# Designing a nanobody against a DUF721 domain-containing protein

The target is a DUF721 domain-containing protein from Bacteroidota, and the binder is a nanobody.

Target sequence: MRKSYPQSIDQVVNEYLKALKIDKKLLEIRTANRWDEIIGKKIANATTKIYVEKQKLYVFISSPVIKQELFIIKDGIIKRFNELAGEQLINDIIFK

Starting nanobody sequence: QVQLVESGGGLVQTGGSLRLSCAASGRTFSLYNMGWFRQAPGKEREFVSSINSDDGSTFYANSVKGRFTISRDNAKNTVYLQMNSLKAEDTAVYYCAATLLTLGGIARPEDYDYWGQGTQVTVSS

Predicted complex (target, then binder):
């Protein structure tokens, strides 16, 4: 009982944490795929790559002018991204 | 970043027309969603109209539908508000506003990042 109980609880907790990580990663991907709903199609079409990692949104834009405009409004983008996701997925944006 | 300057305000009689212009600075004007707001004395700033950069779709407050028309000319970096059939309740300072963020309809002042200084419109009976 003692050996089985600690191992069983550990297994349930680990599977629960794994499920939470998968659900969060799916939400990150889905929200990032809706980038055009945040910033519009013109800028979304100039975005070559976008993903979330460790609560940071990585946005790849080749145009230096567009990149600078987005950097100025970074906090507004973060707010809109998290609103779209329904939770605090990101706390920063990295423009590459 | 964009700087906005409104013009075209003035005194007009009820039933009259005015055309407001908003001149924008900057090389990225075509990316900005543009809006018009107004503020009467003692009241909060309220949404009047907006036009999206992507598809040129337009939105209007119910109080101005059918009387006001928003348009933009990206070649001139200018947004217009054609105001027809003006009423006393249209008296206000009119502000031009801009944001890169997509707006899905009627918007709030906090949804916009850049503002002009305003132009006075006074409608007398």

No laboratory measurements went into what follows: every structure and every effect on binding is a computational prediction. Residues are numbered sequentially along each chain, so nanobody positions don't follow an antibody scheme.

## CDR2 beside the target's lysines

Round 1 paired S53->E with D54->E. Following these substitutions, the binder was predicted to bind the target less tightly, so the parent sequence stayed. S53 had used its backbone to hydrogen-bond the target's K42; E53 replaced that with a side-chain salt bridge to K42. E54 kept D54's side-chain hydrogen bond to the backbone of the target's K41 but lost packing against G40. The longer side chains may have fitted less well, despite their suitable charge.

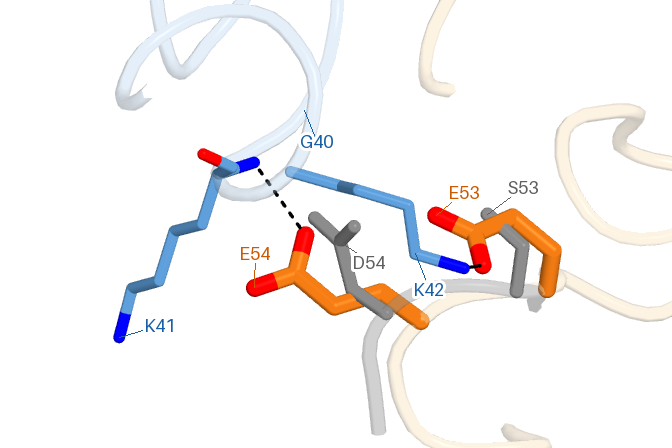
S53->E and D54->E near the target's G40, K41 and K42, with the old side chains gray, the new ones orange and the target's residues blue. Dashes in these pictures mark polar contacts in a single prediction; a bond that most other predictions lack is treated as absent in the text.

Round 2 joined R27->Y to D54->N. The double variant was predicted to lose affinity for the target, and it was dropped. Y27 packed on the target's V65, which R27 had only grazed. N54, however, kept just a light touch on K41, and the binder's Q1 came away from the target's I72. Asparagine lacks aspartate's negative charge, a plausible handicap beside lysines.

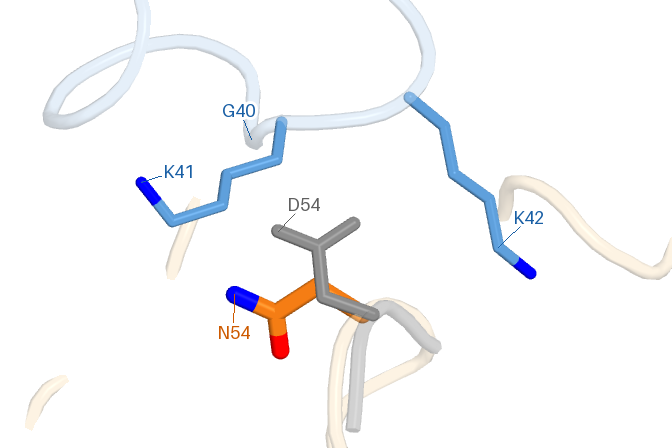
D54->N in CDR2, with the target's G40, K41 and K42.

## CDR3 against the target's helices

Round 3 changed two neighbors, L100->Y and L101->T. Together they were predicted to be strongly detrimental to binding, and the parent sequence was kept. L100 had packed on the target's I43, E69 and I73, and L101 on I73 and R80. The model could not place the variant reliably, so its new contacts are unknown. Swapping two leucines for more polar residues probably suited this largely greasy surface poorly, though the pair can't be split.

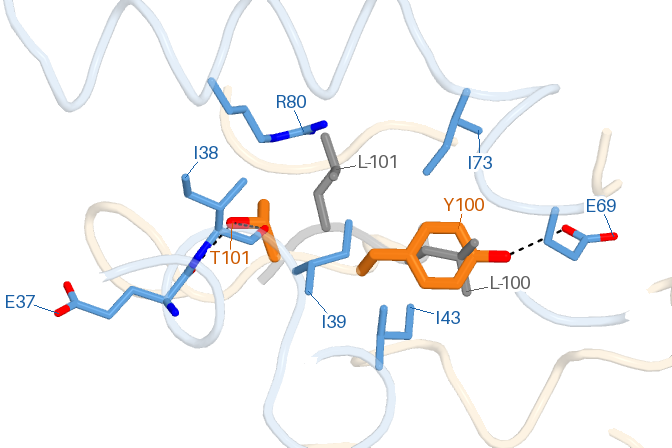
L100->Y and L101->T, with target residues including I38, I43, I73 and R80.

Round 4 combined S53->T with L100->E. Carrying both, the binder was expected to attach to the target far less firmly, and the parent sequence stood. Again there was no trustworthy bound structure to compare. Glutamate at position 100 would put a negative charge where leucine had met the target's I43 and I73, and close to its E69, which likely repels it. The part played by S53->T is unclear.

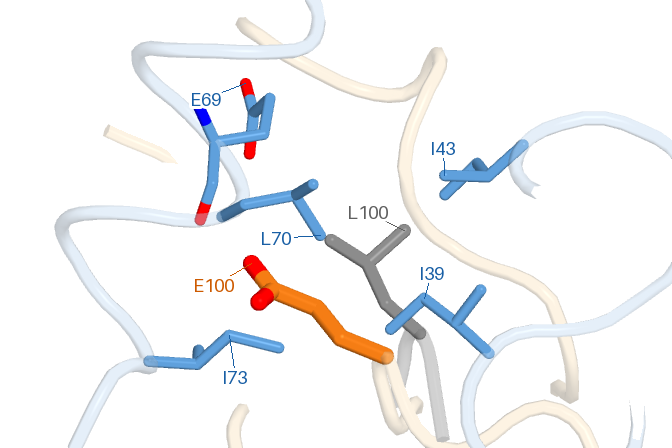
L100->E laid onto the earlier design's pose, with the target's I39, I43, E69, L70 and I73.

Round 5 made one substitution, T102->V. As a result, affinity toward the target was predicted to be gained, and V102 entered the parent sequence. T102's side chain had hydrogen-bonded the backbone of the target's G40. V102 gave that up but packed on E37, I38 and I39, while the backbone bonds to I38 and R80 remained. The likely reason is that valine's greasy side chain suits the isoleucines better.

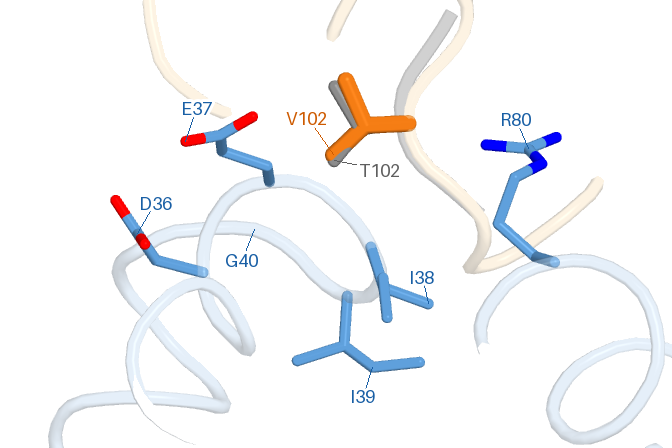
T102->V, with the target's D36, E37, I38, I39, G40 and R80.

## CDR2 and its neighbors

Round 6 tested S53->R with V102->L, a pair predicted to weaken binding to the target; neither was kept. R53's side chain hydrogen-bonded the backbone of the target's I39. L102 kept the backbone bonds to I38 and R80 but packed on E37 and G40, no longer on I38 and I39. Elsewhere, the binder's T28 lost its hydrogen bond to the target's E69, and D54 its packing on K41. Leucine's different shape may have cost the isoleucine contacts.

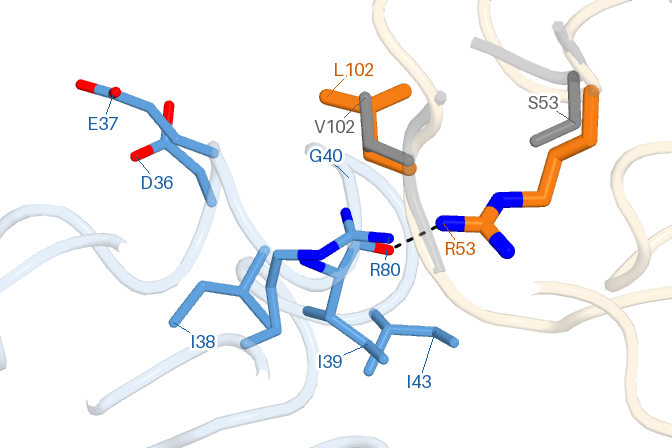
S53->R and V102->L, with target residues including I38, I39, G40 and R80.

Round 7 brought in S30->D and D54->Q. Following these substitutions, the binder was predicted to bind less tightly than the parent sequence, which was retained. Q54 reproduced D54's packing on the target's G40 and K41 and its hydrogen bond to the K41 backbone. D30 lost the backbone hydrogen bond S30 had made to K42, and T28 again lost its bond to E69. R27 gained packing on V65. The missing polar contacts may explain the drop.

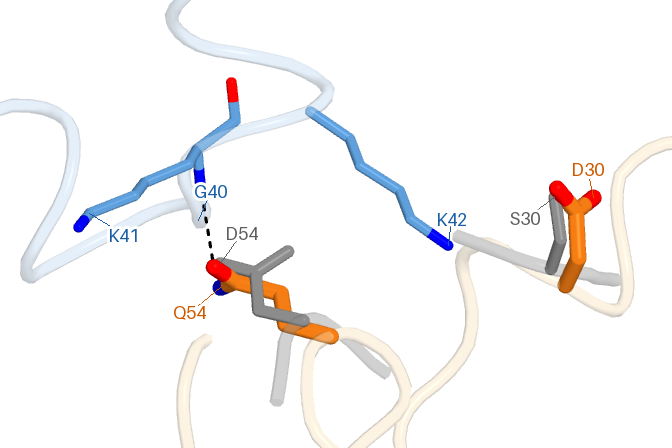
S30->D and D54->Q, with the target's G40, K41 and K42.

Round 8 isolated position 54 with D54->L. This variant was predicted to lose a great deal of affinity for the target, and it was rejected. L54 packed on the target's K42 but gave up D54's packing on G40 and K41 and the hydrogen bond to K41's backbone. Leucine can neither form that side-chain bond nor offer a charge to the lysines, which probably hurt.

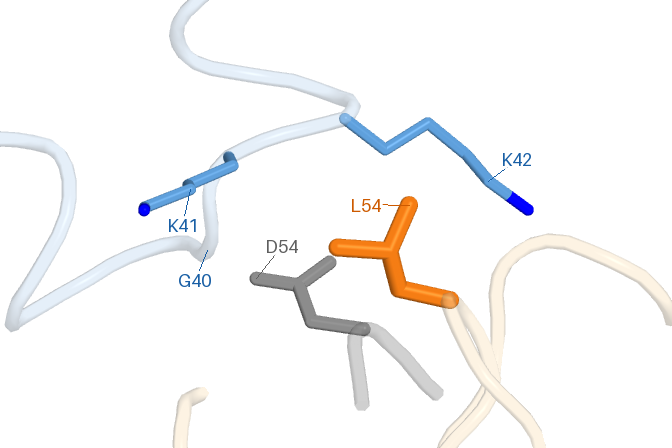
D54->L, with the target's G40, K41 and K42.

## CDR3 around the target's R80

Round 9 introduced L101->F and D113->H. Relative to the parent sequence, the pair was predicted to be beneficial for binding, and both were carried forward. L101 had packed on the target's I73, G76 and R80; F101 also reached I38, I39 and I77. H113 kept D113's packing on I73. The binder's D111 gained a salt bridge to R80, while D54 lost its packing on G40 and K41. The larger aromatic ring likely helped cover the greasy surface, but D113->H may have contributed too.

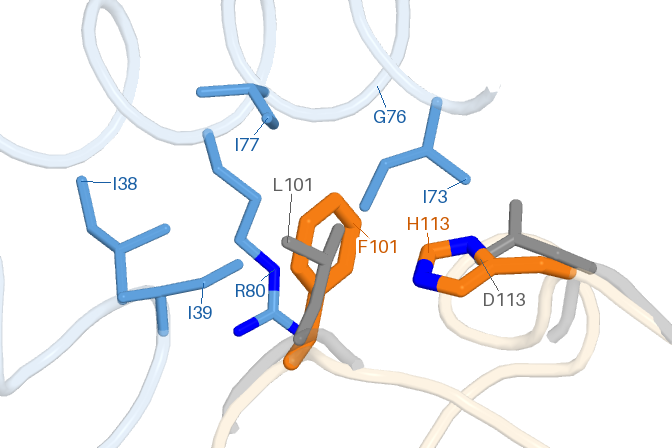
L101->F and D113->H, with the target's I38, I39, I73, G76, I77 and R80.

## Loop edges and leucine anchors

Round 10 shifted the acid along CDR2 with S53->D and D54->N. Carrying both, the binder was expected to attach about as firmly as before, so the parent sequence was unchanged. D53 formed a salt bridge with the target's K42, where S53 had made only light contact. N54 lost D54's hydrogen bond to the K41 backbone and had no lasting contact. The new charge pairing may have offset that loss.

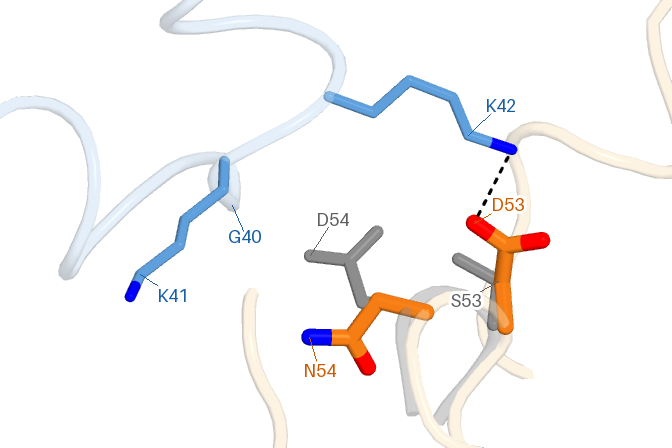
S53->D and D54->N, with the target's G40, K41 and K42.

Round 11 altered two peripheral residues, R27->Q and Y114->E. As a result, affinity was predicted to be neither gained nor lost to any clear degree, and neither was adopted. Q27 brushed the target's V65 much as R27 had, while E114 lost Y114's slight contact with E69 and I72. D54 regained packing on G40 and K41 and bonded to K42's backbone. Such weak original contacts probably left little to lose.

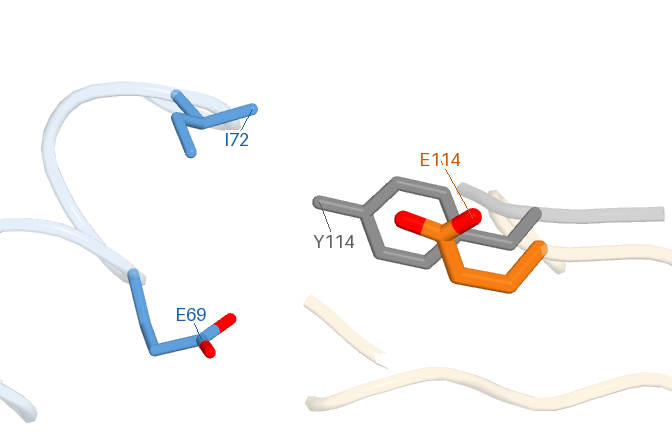
Y114->E, with the target's E69 and I72.

Round 12 trimmed two leucines, L31->G and L100->A, changes predicted to weaken binding to the target severely; the parent sequence remained. L31 had packed on the target's K42, and L100 on I43, E69 and I73. No dependable pose emerged for the variant. Both replacements are much smaller, so lost greasy contact is a reasonable explanation, but the two effects can't be separated.

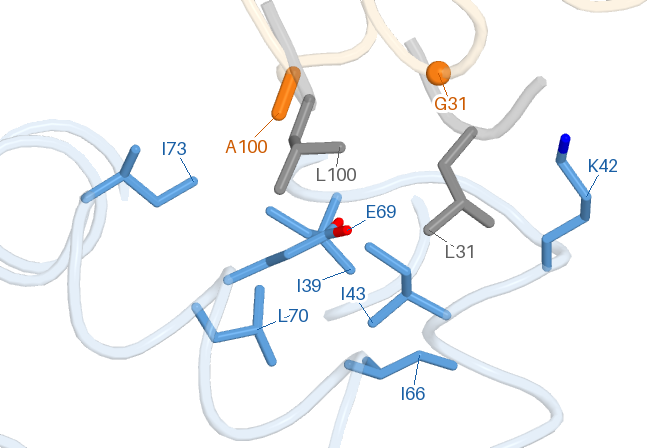
L31->G and L100->A, with target residues including K42, I43, E69 and I73.

## Position 101 revisited

Round 13 paired F101->L, which restored the starting residue, with I106->L. Following these substitutions, the binder was predicted to bind the target more tightly, and both joined the parent sequence. Yet L101 packed only on the target's G76 and I77, far fewer residues than F101, and position 106 had no steady contact before or after. D54 gained packing on K42 and a bond to its backbone; V102 gained packing on G40 but lost its backbone bond to R80. These contacts don't clearly explain the gain.

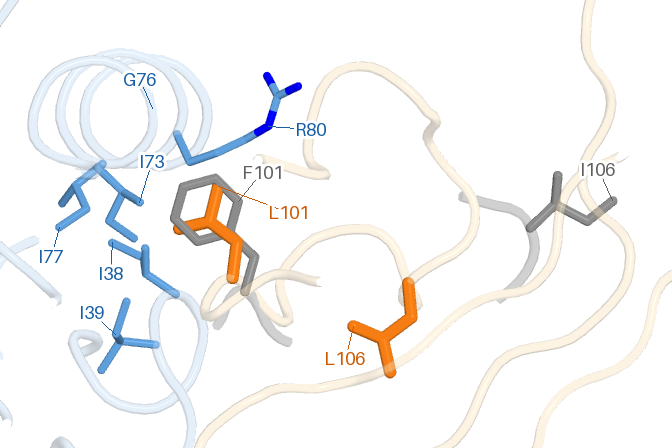
F101->L and I106->L, with the target's I38, I39, I73, G76, I77 and R80.

Round 14 put phenylalanine back, using R27->Q and L101->F. This variant was predicted to keep roughly the affinity of the parent sequence, which was left as it was. F101 recovered its broad packing on the target's I38, I39, I73, G76, I77 and R80. In exchange, the binder's L103 lost packing on E37 and L84, and R108 lost packing on R80. Q27 made no lasting contact. Gains and losses may simply have balanced.

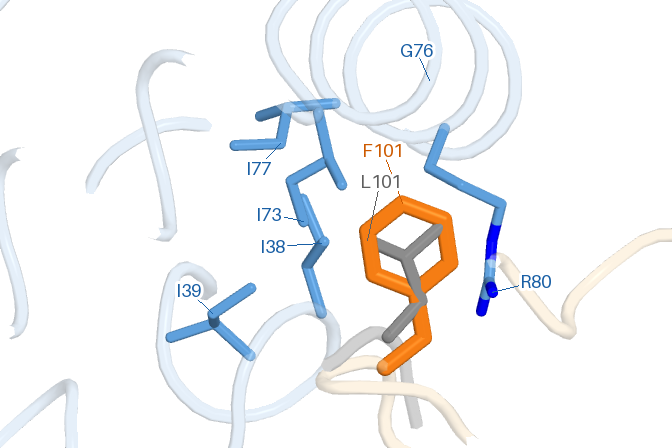
L101->F, with the target's I38, I39, I73, G76, I77 and R80.

## R108 and the surrounding anchors

Round 15 tried R108->N and Y114->L. Relative to the parent sequence, the pair was predicted to be highly detrimental to binding, and it was discarded. R108 had formed a salt bridge with the target's E83 and packed on R80, despite their like charges. N108 only skimmed R80, and L114 lost Y114's faint contacts. Asparagine's lack of charge, and so of the salt bridge, is the likeliest cause.

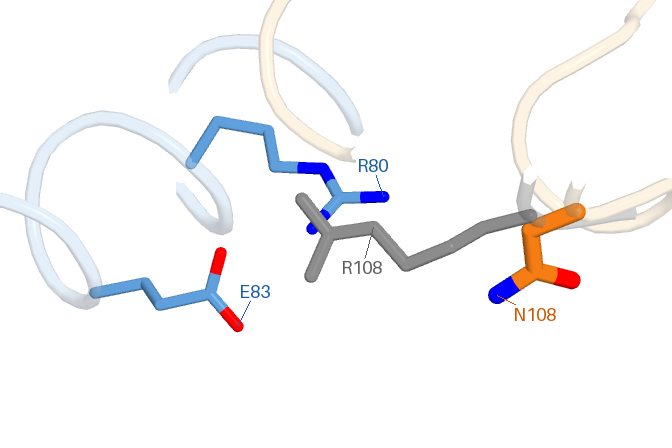
R108->N, with the target's R80 and E83.

Round 16 set acids at two contact points, Y32->E and L101->D. Carrying them, the binder was expected to attach much less firmly, so the parent sequence held. Y32 had hydrogen-bonded to and packed on the target's E69; L101 had packed on G76 and I77. The variant's pose was too uncertain to interpret. A glutamate facing E69 and an aspartate on greasy ground both look unfavorable.

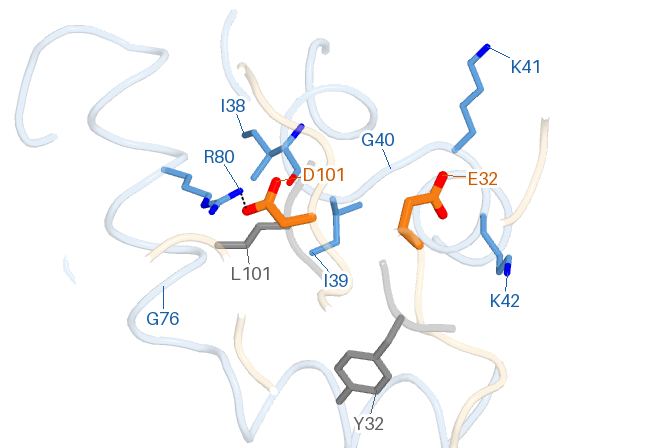
Y32->E and L101->D, with target residues including I38, K42, G76 and R80.

Round 17 combined L100->F with R108->E. As a result, a large share of affinity toward the target was predicted to be lost, and neither was kept. F100 packed more widely than L100, adding the target's I39 and L70. E108, though, had no steady contact, and several CDR1 contacts with E69 and K42 disappeared. Reversing the charge opposite E83 probably outweighed the added packing.

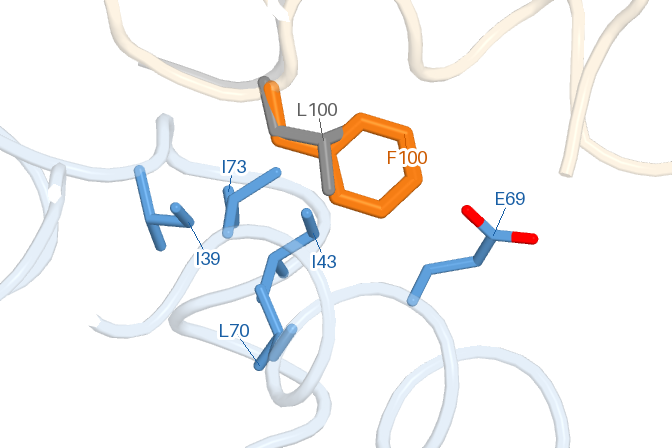
L100->F, with the target's I39, I43, E69, L70 and I73.

Round 18 joined T28->R to L100->Q, a pair predicted to weaken binding to the target; the parent sequence was kept. R28 moved its packing from the target's E69 to V65. Q100 still packed on I43 and I73 and hydrogen-bonded E69. The binder's L103, however, lost its backbone bond to E37, and Y32 its packing on E69. Glutamine's polarity may suit the isoleucines less than leucine does.

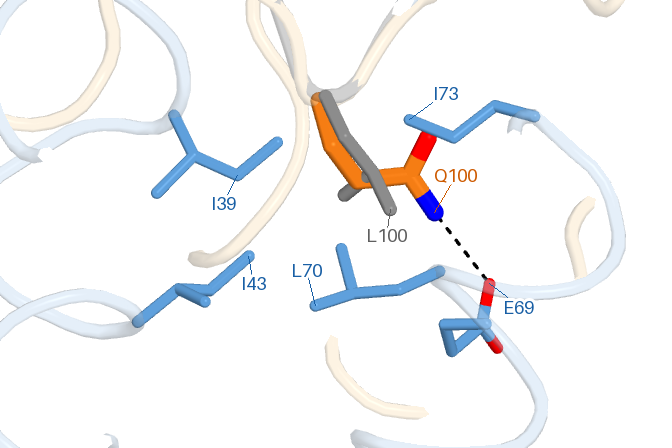
L100->Q, with the target's I39, I43, E69, L70 and I73.

The overall best was therefore the round 13 design, predicted to bind far better than the start. It differs by T102->V, I106->L and D113->H.

Final nanobody sequence: QVQLVESGGGLVQTGGSLRLSCAASGRTFSLYNMGWFRQAPGKEREFVSSINSDDGSTFYANSVKGRFTISRDNAKNTVYLQMNSLKAEDTAVYYCAATLLVLGGLARPEDYHYWGQGTQVTVSS

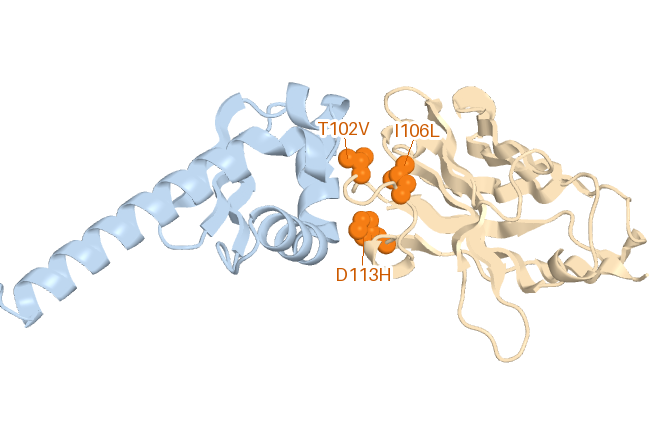
The whole final complex, with the target pale blue, the binder pale orange and the side chains that differ from the start shown as orange spheres.

## What this target wants from a binder

The predictions favor a greasy CDR3 center. Leucine at 100 suits the target's I43 and I73: tyrosine, glutamate, alanine, phenylalanine and glutamine all came with losses, though always beside another substitution. Position 101 accepted leucine or phenylalanine, while the pairs containing threonine or aspartate fared badly. At 102, valine beat threonine on its own; leucine there came with a loss, in a pair.

Around that center, charge and polarity matter. Arginine at 108 appears valuable opposite the target's E83, since both pairs that replaced it lost heavily. Aspartate at 54 suits the G40 to K42 stretch, and leucine there is best avoided. Asparagine was tolerated only when aspartate arrived at 53. Y32 is worth keeping near E69, where an acid looks risky, although that rests on one paired trial.

Other positions seem more forgiving. R27->Q was neutral in two pairs, and Y114->E in one. The benefits of I106->L and D113->H remain uncertain, because neither was tested alone.